Side-chain swaps in a nanobody against a putative nucleotidyl transferase

The target is a putative nucleotidyl transferase from the Stenosarchaea group, possibly one domain of it: MEQITDKKVKDWIDRFLAVIKEKYSPEKVLLFESRARGDNLIDSDVDLIIMSEKFEGINWLKRIRDVAVYWEGLVPLEPICYTPAEFEEKRR

The starting nanobody, numbered sequentially like the target, is: QVQLVESGGGLVQPGGRLRLSCAASGFTSRIVIMQWYRQSPGTERELVAAIHIRRGPLDYGDSVKGRFTISRDNAKTTVYLEMNSLKPEDTATYYCSAFRSTTDYWGRGTQVTVSS

Predicted complex (target, then binder):
Amino acid sequence: MEQITDKKVKDWIDRFLAVIKEKYSPEKVLLFESRARGDNLIDSDVDLIIMSEKFEGINWLKRIRDVAVYWEGLVPLEPICYTPAEFEEKRR
Amino acid sequence: QVQLVESGGGLVQPGGRLRLSCAASGFTSRIVIMQWYRQSPGTERELVAAIHIRRGPLDYGDSVKGRFTISRDNAKTTVYLEMNSLKPEDTATYYCSAFRSTTDYWGRGTQVTVSS
Repeated sequence: MEQITDKKVKDWIDRFLAVIKEKYSPEKVLLFESRARGDNLIDSDVDLIIMSEKFEGINWLKRIRDVAVYWEGLVPLEPICYTPAEFEEKRR
Repeated sequence: QVQLVESGGGLVQPGGRLRLSCAASGFTSRIVIMQWYRQSPGTERELVAAIHIRRGPLDYGDSVKGRFTISRDNAKTTVYLEMNSLKPEDTATYYCSAFRSTTDYWGRGTQVTVSS
């Protein structure tokens, strides 16, 4: 049985982001929720915002499902996928 | 493990209303997306409605837009499908589904029959 460690979680994120960079050329990727604050549990969800123009015209559910196929981690991934324009709308 | 239990199906006349419920139990705090799918004999399963539990975005199949409404009770991890103006073509087994990270979980389904 493989134990979850901070190093393994980082490795899973790095591997995921390498694929995301190749496939989506994101303008920005942000970590949020407990892992961004540093008060996370070792097995807490990985919460990411992925911003890419390549999401334009793609339904929100399909975006999440499409990126999730590249996740290899044993902790849950929770992505939110915006175009940069959509993200700026949310921030205002 | 997540368990999903659908209820509220039945026989109804065209133009009628039904409300389906999906109660989630088990490791429900990790559920991200709840969905309703339906399937008639000889057809592919099709998306009816979806909701992102924490963030709120909704999606509907084209054939049900304006007639069906998905909603949630986050405190109890229950989602609902309000079905109005029901038509014979809405006859199907309706399945609740939960999506978490990379895994789909499915209920056993509830039958909805719309017939005069």

All structures and binding outcomes here are computer predictions, not measurements.

The first variant is R55K+D59N+R100P+S101G. In the starting nanobody, our initial reference, R55 and R100 form salt bridges with target E33 and D45, while D59 hydrogen-bonds to target N59 and S101 to the backbone of target L77. The predicted effect is negative. Position 59 keeps its bond, but those salt bridges and the L77 bond disappear, which probably outweighs new packing on target L61.

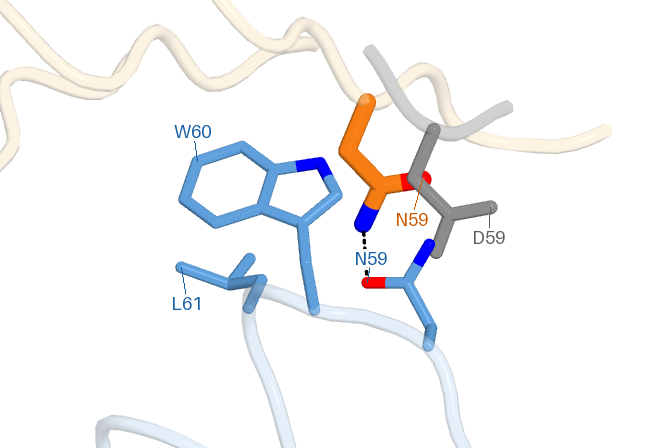
D59N beside target N59, W60 and L61, with the old side chain gray, the new one orange and target residues blue. Each close-up shows one of several predicted models, with close polar atoms joined by dashes; only those that persist from model to model count as bonds in the text.

Next comes Q35F+R54V+L58I+D104S. Nanobody Q35 and D104 engage target R65, R54 pairs with target D47 and E78, and L58 makes a backbone hydrogen bond to target W60. The calculation strongly disfavors this variant and finds no reliable binding arrangement. Removing polar partners from several charged target residues at once is a plausible cause.

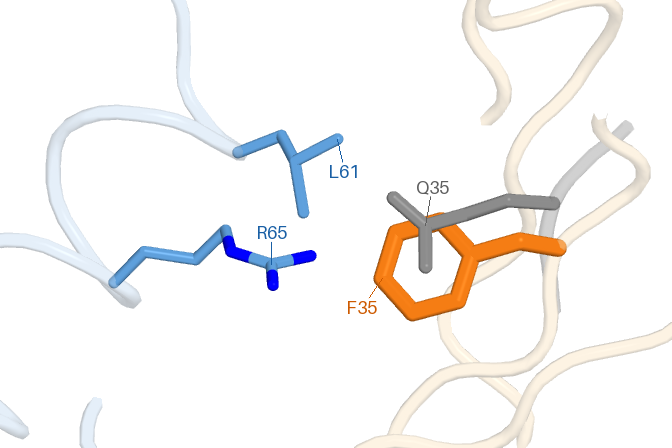
Q35F near target L61 and R65.

R30H+F99L changes an arginine that grazes target D45 and a phenylalanine resting on target R65 and A68. It is far inferior by the score. The model cannot place the nanobody with confidence, so there are no contacts to explain why.

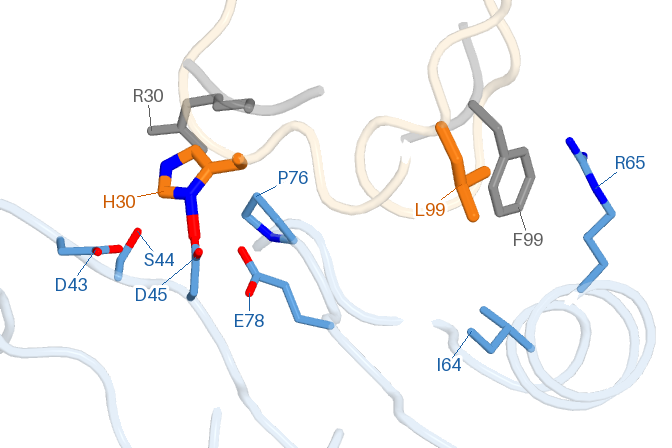
R30H and F99L near target D45, R65, P76 and E78.

R30H+V32I repeats the histidine swap and enlarges the valine lying against target E78. This pair is expected to hurt badly, and again the placement is uncertain. Although it shares R30H with the previous variant, neither tests that swap alone.

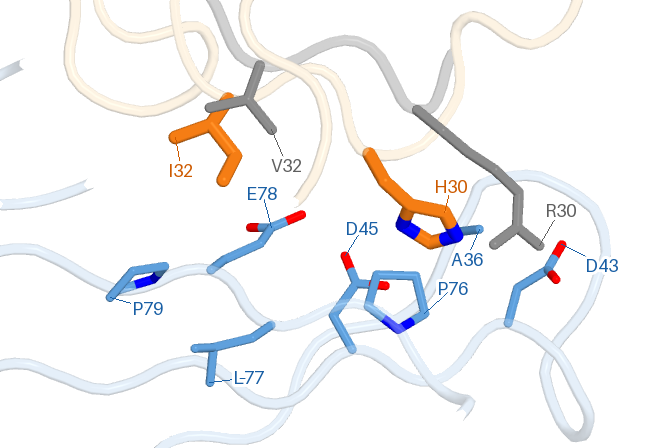
R30H and V32I near target D45, P76 and E78.

In D59V+F99E, the nanobody trades the aspartate bonded to target N59 and the ring on target R65 and A68. The predicted effect is strongly negative, with no trustworthy complex. Glutamate might seem a match for arginine, but it may be a poor substitute for a nonpolar cover over this helix.

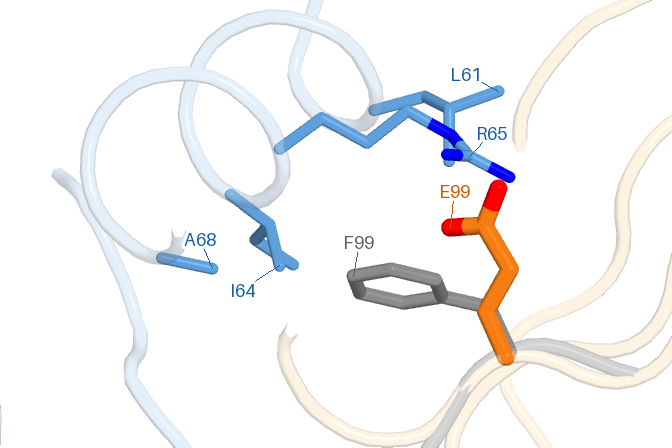
F99E, laid onto the reference's pose, near target I64, R65 and A68.

R54I+R100M replaces the arginines paired with target D47 and E78 and with target D45, respectively. By the score it is much inferior, and no dependable fit emerges. Nonpolar side chains cannot form salt bridges, so this acidic patch probably loses its charge partners.

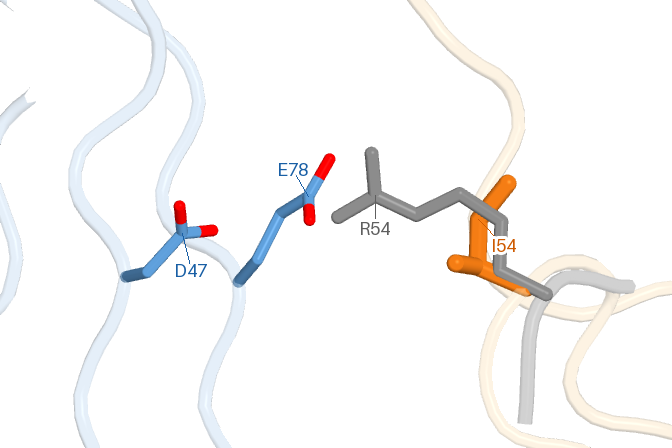
R54I near target D47 and E78.

V32I+P57N alters the valine on target E78 and the proline on target W60. The calculation favors it, and it becomes the reference. Both new residues keep the same partners, so the contacts do not explain the gain. Isoleucine may fill space better, or losing proline may relax the CDR2 loop.

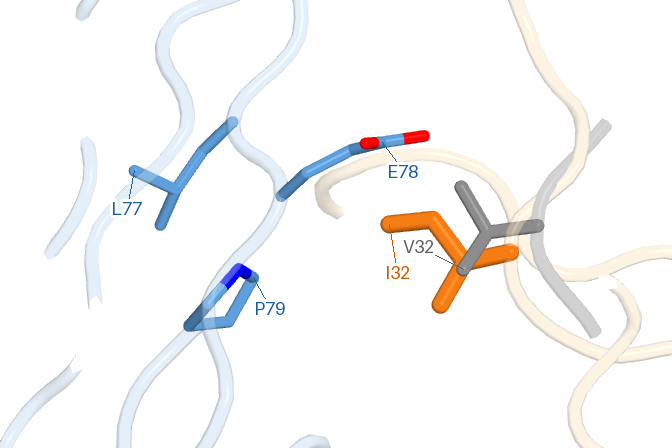
V32I beside target L77, E78 and P79.

R54K+F99Q changes the arginine now paired with target E78 and the ring on target R65 and A68. The swaps are expected to hurt severely, leaving no convincing complex. Lysine retains the charge but lacks arginine's broad hydrogen-bonding tip, and glutamine makes position 99 polar. Either could be responsible.

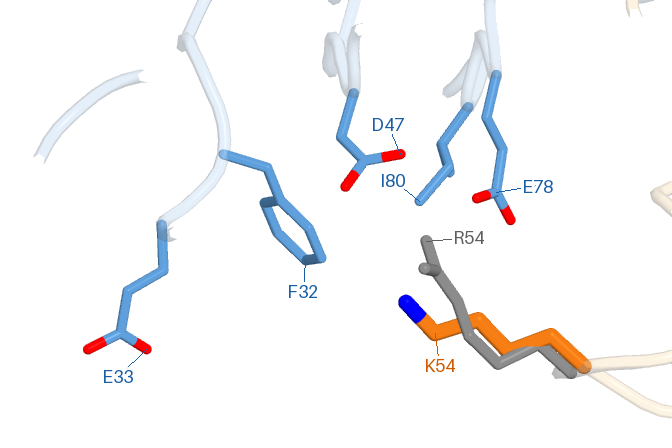
R54K near target E33, D47 and E78.

Then comes A50S+D59V+F99Y+T102A. Nanobody A50 skims target W60 and L61, D59 lies on W60, F99 on target R65 and A68, and T102 on A68 and W71. This combination is inferior by the score. V59 adds contact with target L61, but Y99 loses A68 and A102 loses W71, suggesting that thinner coverage there costs more than is gained.

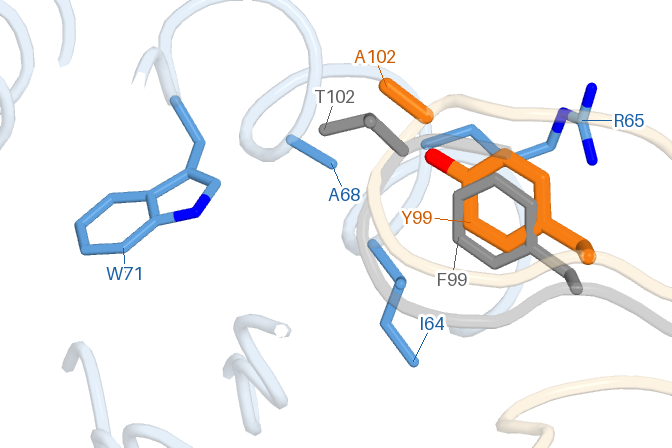
F99Y and T102A near target R65, A68 and W71.

I51L+L58V+D59Y+F99L involves three residues at target W60, which I51 brushes, L58 bonds through the backbone and D59 leans on, plus the ring on target R65 and A68. Its predicted effect is negative. The backbone bond survives and Y59 spreads across target N59, W60 and L61, while L99 only grazes R65. Weaker packing there may contribute, though no swap is isolated.

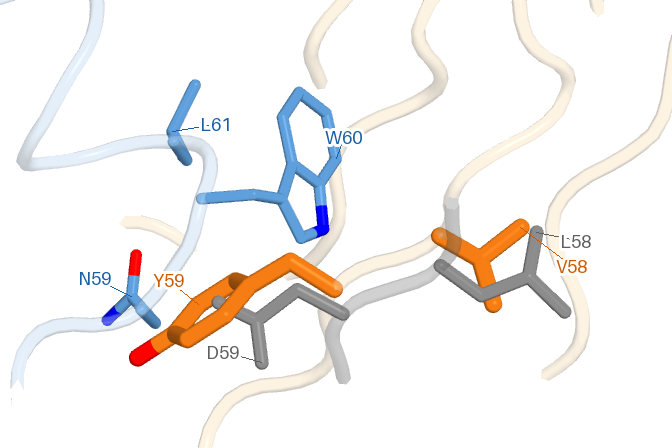
D59Y and L58V beside target N59, W60 and L61.

Consider R30H+I33V+R55L+S101T. In the reference, R30 forms salt bridges with target D47 and E78, I33 lies on target W60, L61 and I64, R55 on target I80, and S101 touches target P76 and bonds to the L77 backbone. This set is expected to help, and all four swaps enter the reference. H30 hydrogen-bonds to target D45 and nestles against P76, and L55 gives target I80 a nonpolar partner. These matches may offset V33 losing I64 and the looser contacts of T101. R30H also appeared in two strongly disfavored variants, so its effect likely depends on the surrounding sequence.

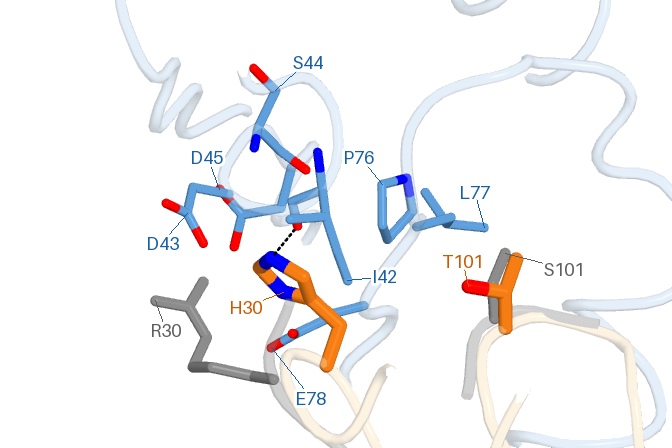
R30H and S101T near target D45, P76, L77 and E78.

H30K+R100M replaces the histidine at target D45 and P76 and an arginine that now just skims P76. The predicted effect is neutral, so the reference stands. K30 finds a salt bridge with target E78, perhaps compensating for the lost D45 bond. M100 makes no lasting contact, suggesting that position 100 now offers little directly.

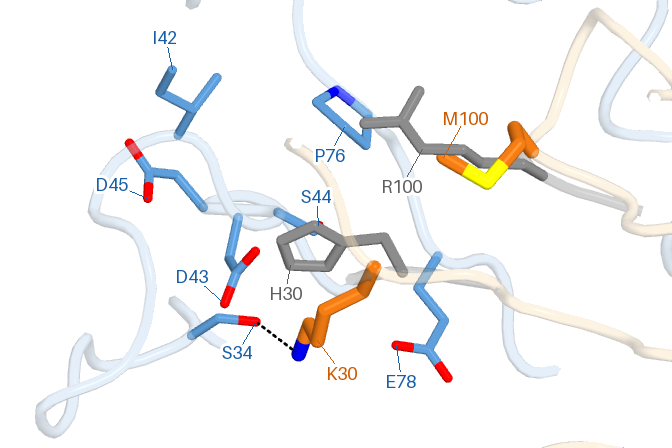
H30K and R100M near target S44, D45, P76 and E78.

In I32V+L58T+F99L+T102N, the outgoing I32 touches target I64 and E78, L58 bonds to target W60, F99 covers target R65 and A68, and T102 also meets A68. The score puts it about level with the reference, which is kept. Positions 32 and 58 retain their contacts. L99 loses target A68 while N102 bonds to that residue's backbone, possibly an even trade.

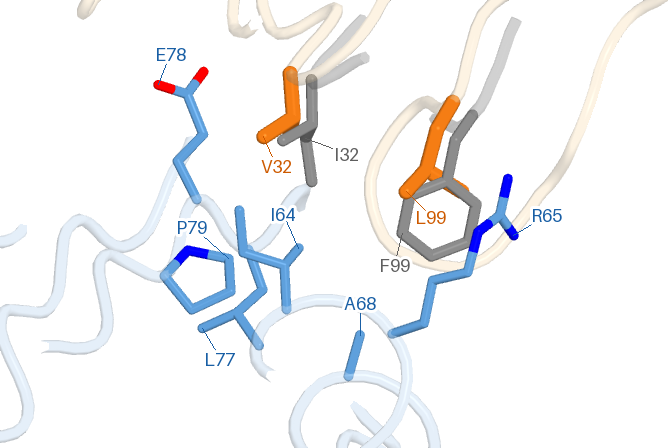
I32V and F99L near target I64, R65, A68 and E78.

M34R+T102N changes a methionine with no persistent target contact and the threonine on target A68. The pair is favored by the calculation and is carried forward. N102 stays on A68 and adds a hydrogen bond to the backbone of target W71, which its longer amide may reach more easily. That could explain the gain, although R34, with no steady contact either, might act indirectly.

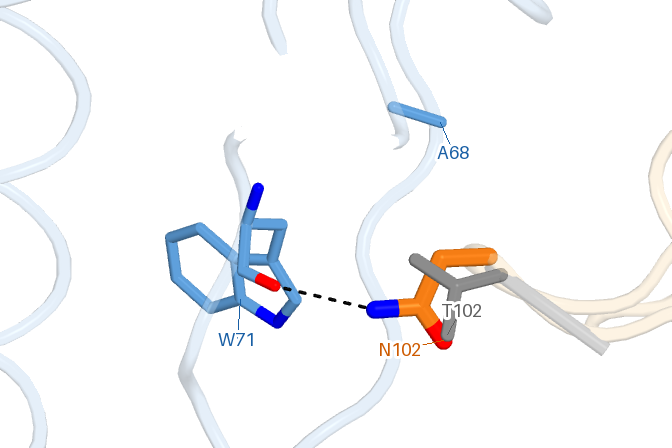
T102N beside target A68 and W71.

I32T+T101A shrinks the isoleucine on target I64 and E78 and the threonine that now sits against target P76 and L77, bonded to the L77 backbone. The swaps are expected to hurt. T32 loses I64, and A101 keeps only P76. Reduced nonpolar packing and the missing hydrogen bond are both likely contributors.

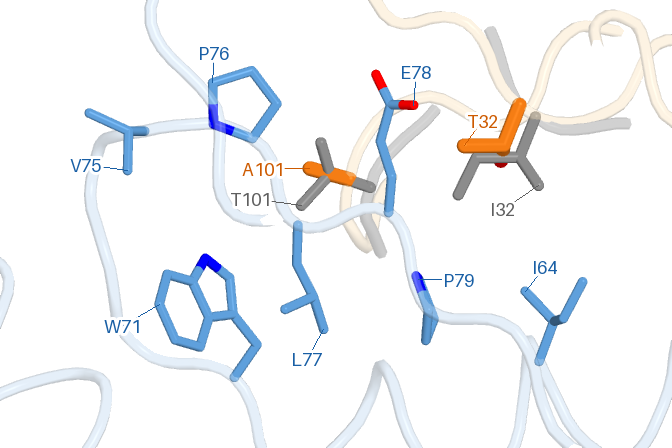
T101A and I32T near target I64, P76, L77 and E78.

T28V+F99L pairs a position lacking steady target contact with the ring now spanning target I64, R65 and A68. The calculation shows no clear preference, and the reference remains. L99 holds only R65, and N102 shifts its bond from the backbone of target W71 to that of A68. Leucine seems tolerable here, though the contacts do not show why reduced packing costs so little.

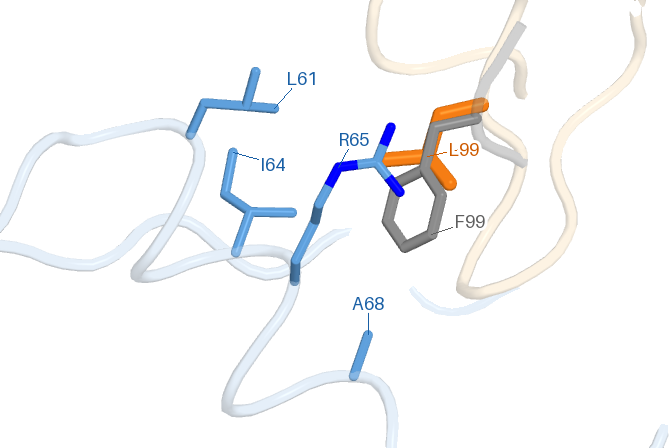
F99L near target L61, I64, R65 and A68.

L55R+R100I alters the leucine on target I80 and the arginine grazing target P76. The variant is inferior by the score and is set aside. R55 still meets I80, I100 has no stable contact, and nanobody H30 loses its hold on target D45 and P76. The cost may therefore arise partly away from the swapped positions.

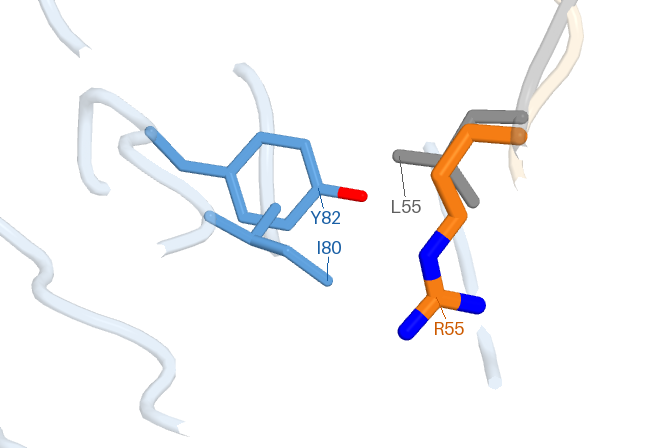
L55R beside target I80 and Y82.

The best design carries R30H+V32I+I33V+M34R+R55L+P57N+S101T+T102N. It is far superior to the start by the score, with a confidently predicted interface, and its sequence is: QVQLVESGGGLVQPGGRLRLSCAASGFTSHIIVRQWYRQSPGTERELVAAIHIRLGNLDYGDSVKGRFTISRDNAKTTVYLEMNSLKPEDTATYYCSAFRTNTDYWGRGTQVTVSS

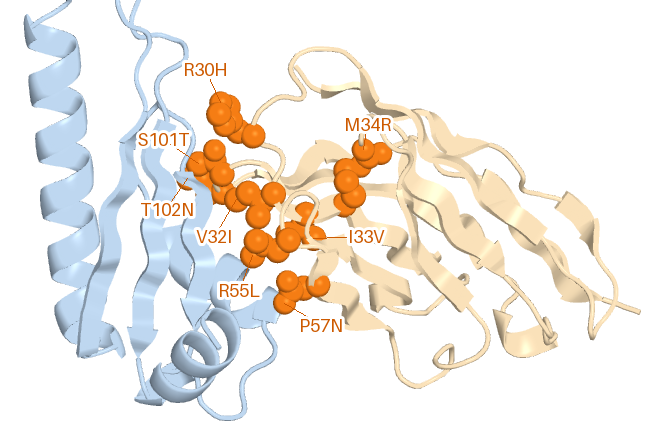
The final complex, with the target pale blue, the nanobody pale orange and side chains that differ from the start as orange spheres.

The predictions favor a binder that answers the target's charges while covering its nonpolar surfaces. At the acidic patch, they favor nanobody R54 against target D47 and E78, and a polar partner at position 30, either histidine for target D45 or lysine for E78. Nanobody Q35 and D104 supply a hydrogen bond and a salt bridge to target R65.

Target W60 is surrounded by nanobody V33, A50, H52, N57 and D59, with a backbone bond from position 58 that survives side-chain changes. Nonpolar residues suit position 32 against target I64 and E78, position 55 against target I80, and position 99 over target R65 and A68, where phenylalanine covers the most and leucine is sometimes tolerated. Small polar residues, T101 and N102, bond to the backbone of target L77 and W71.

The calculation argues against replacing R54, making position 99 polar, stripping target R65 of its partners, or trimming position 101 to alanine or glycine. Since every variant combines swaps, these preferences for individual positions remain inferences.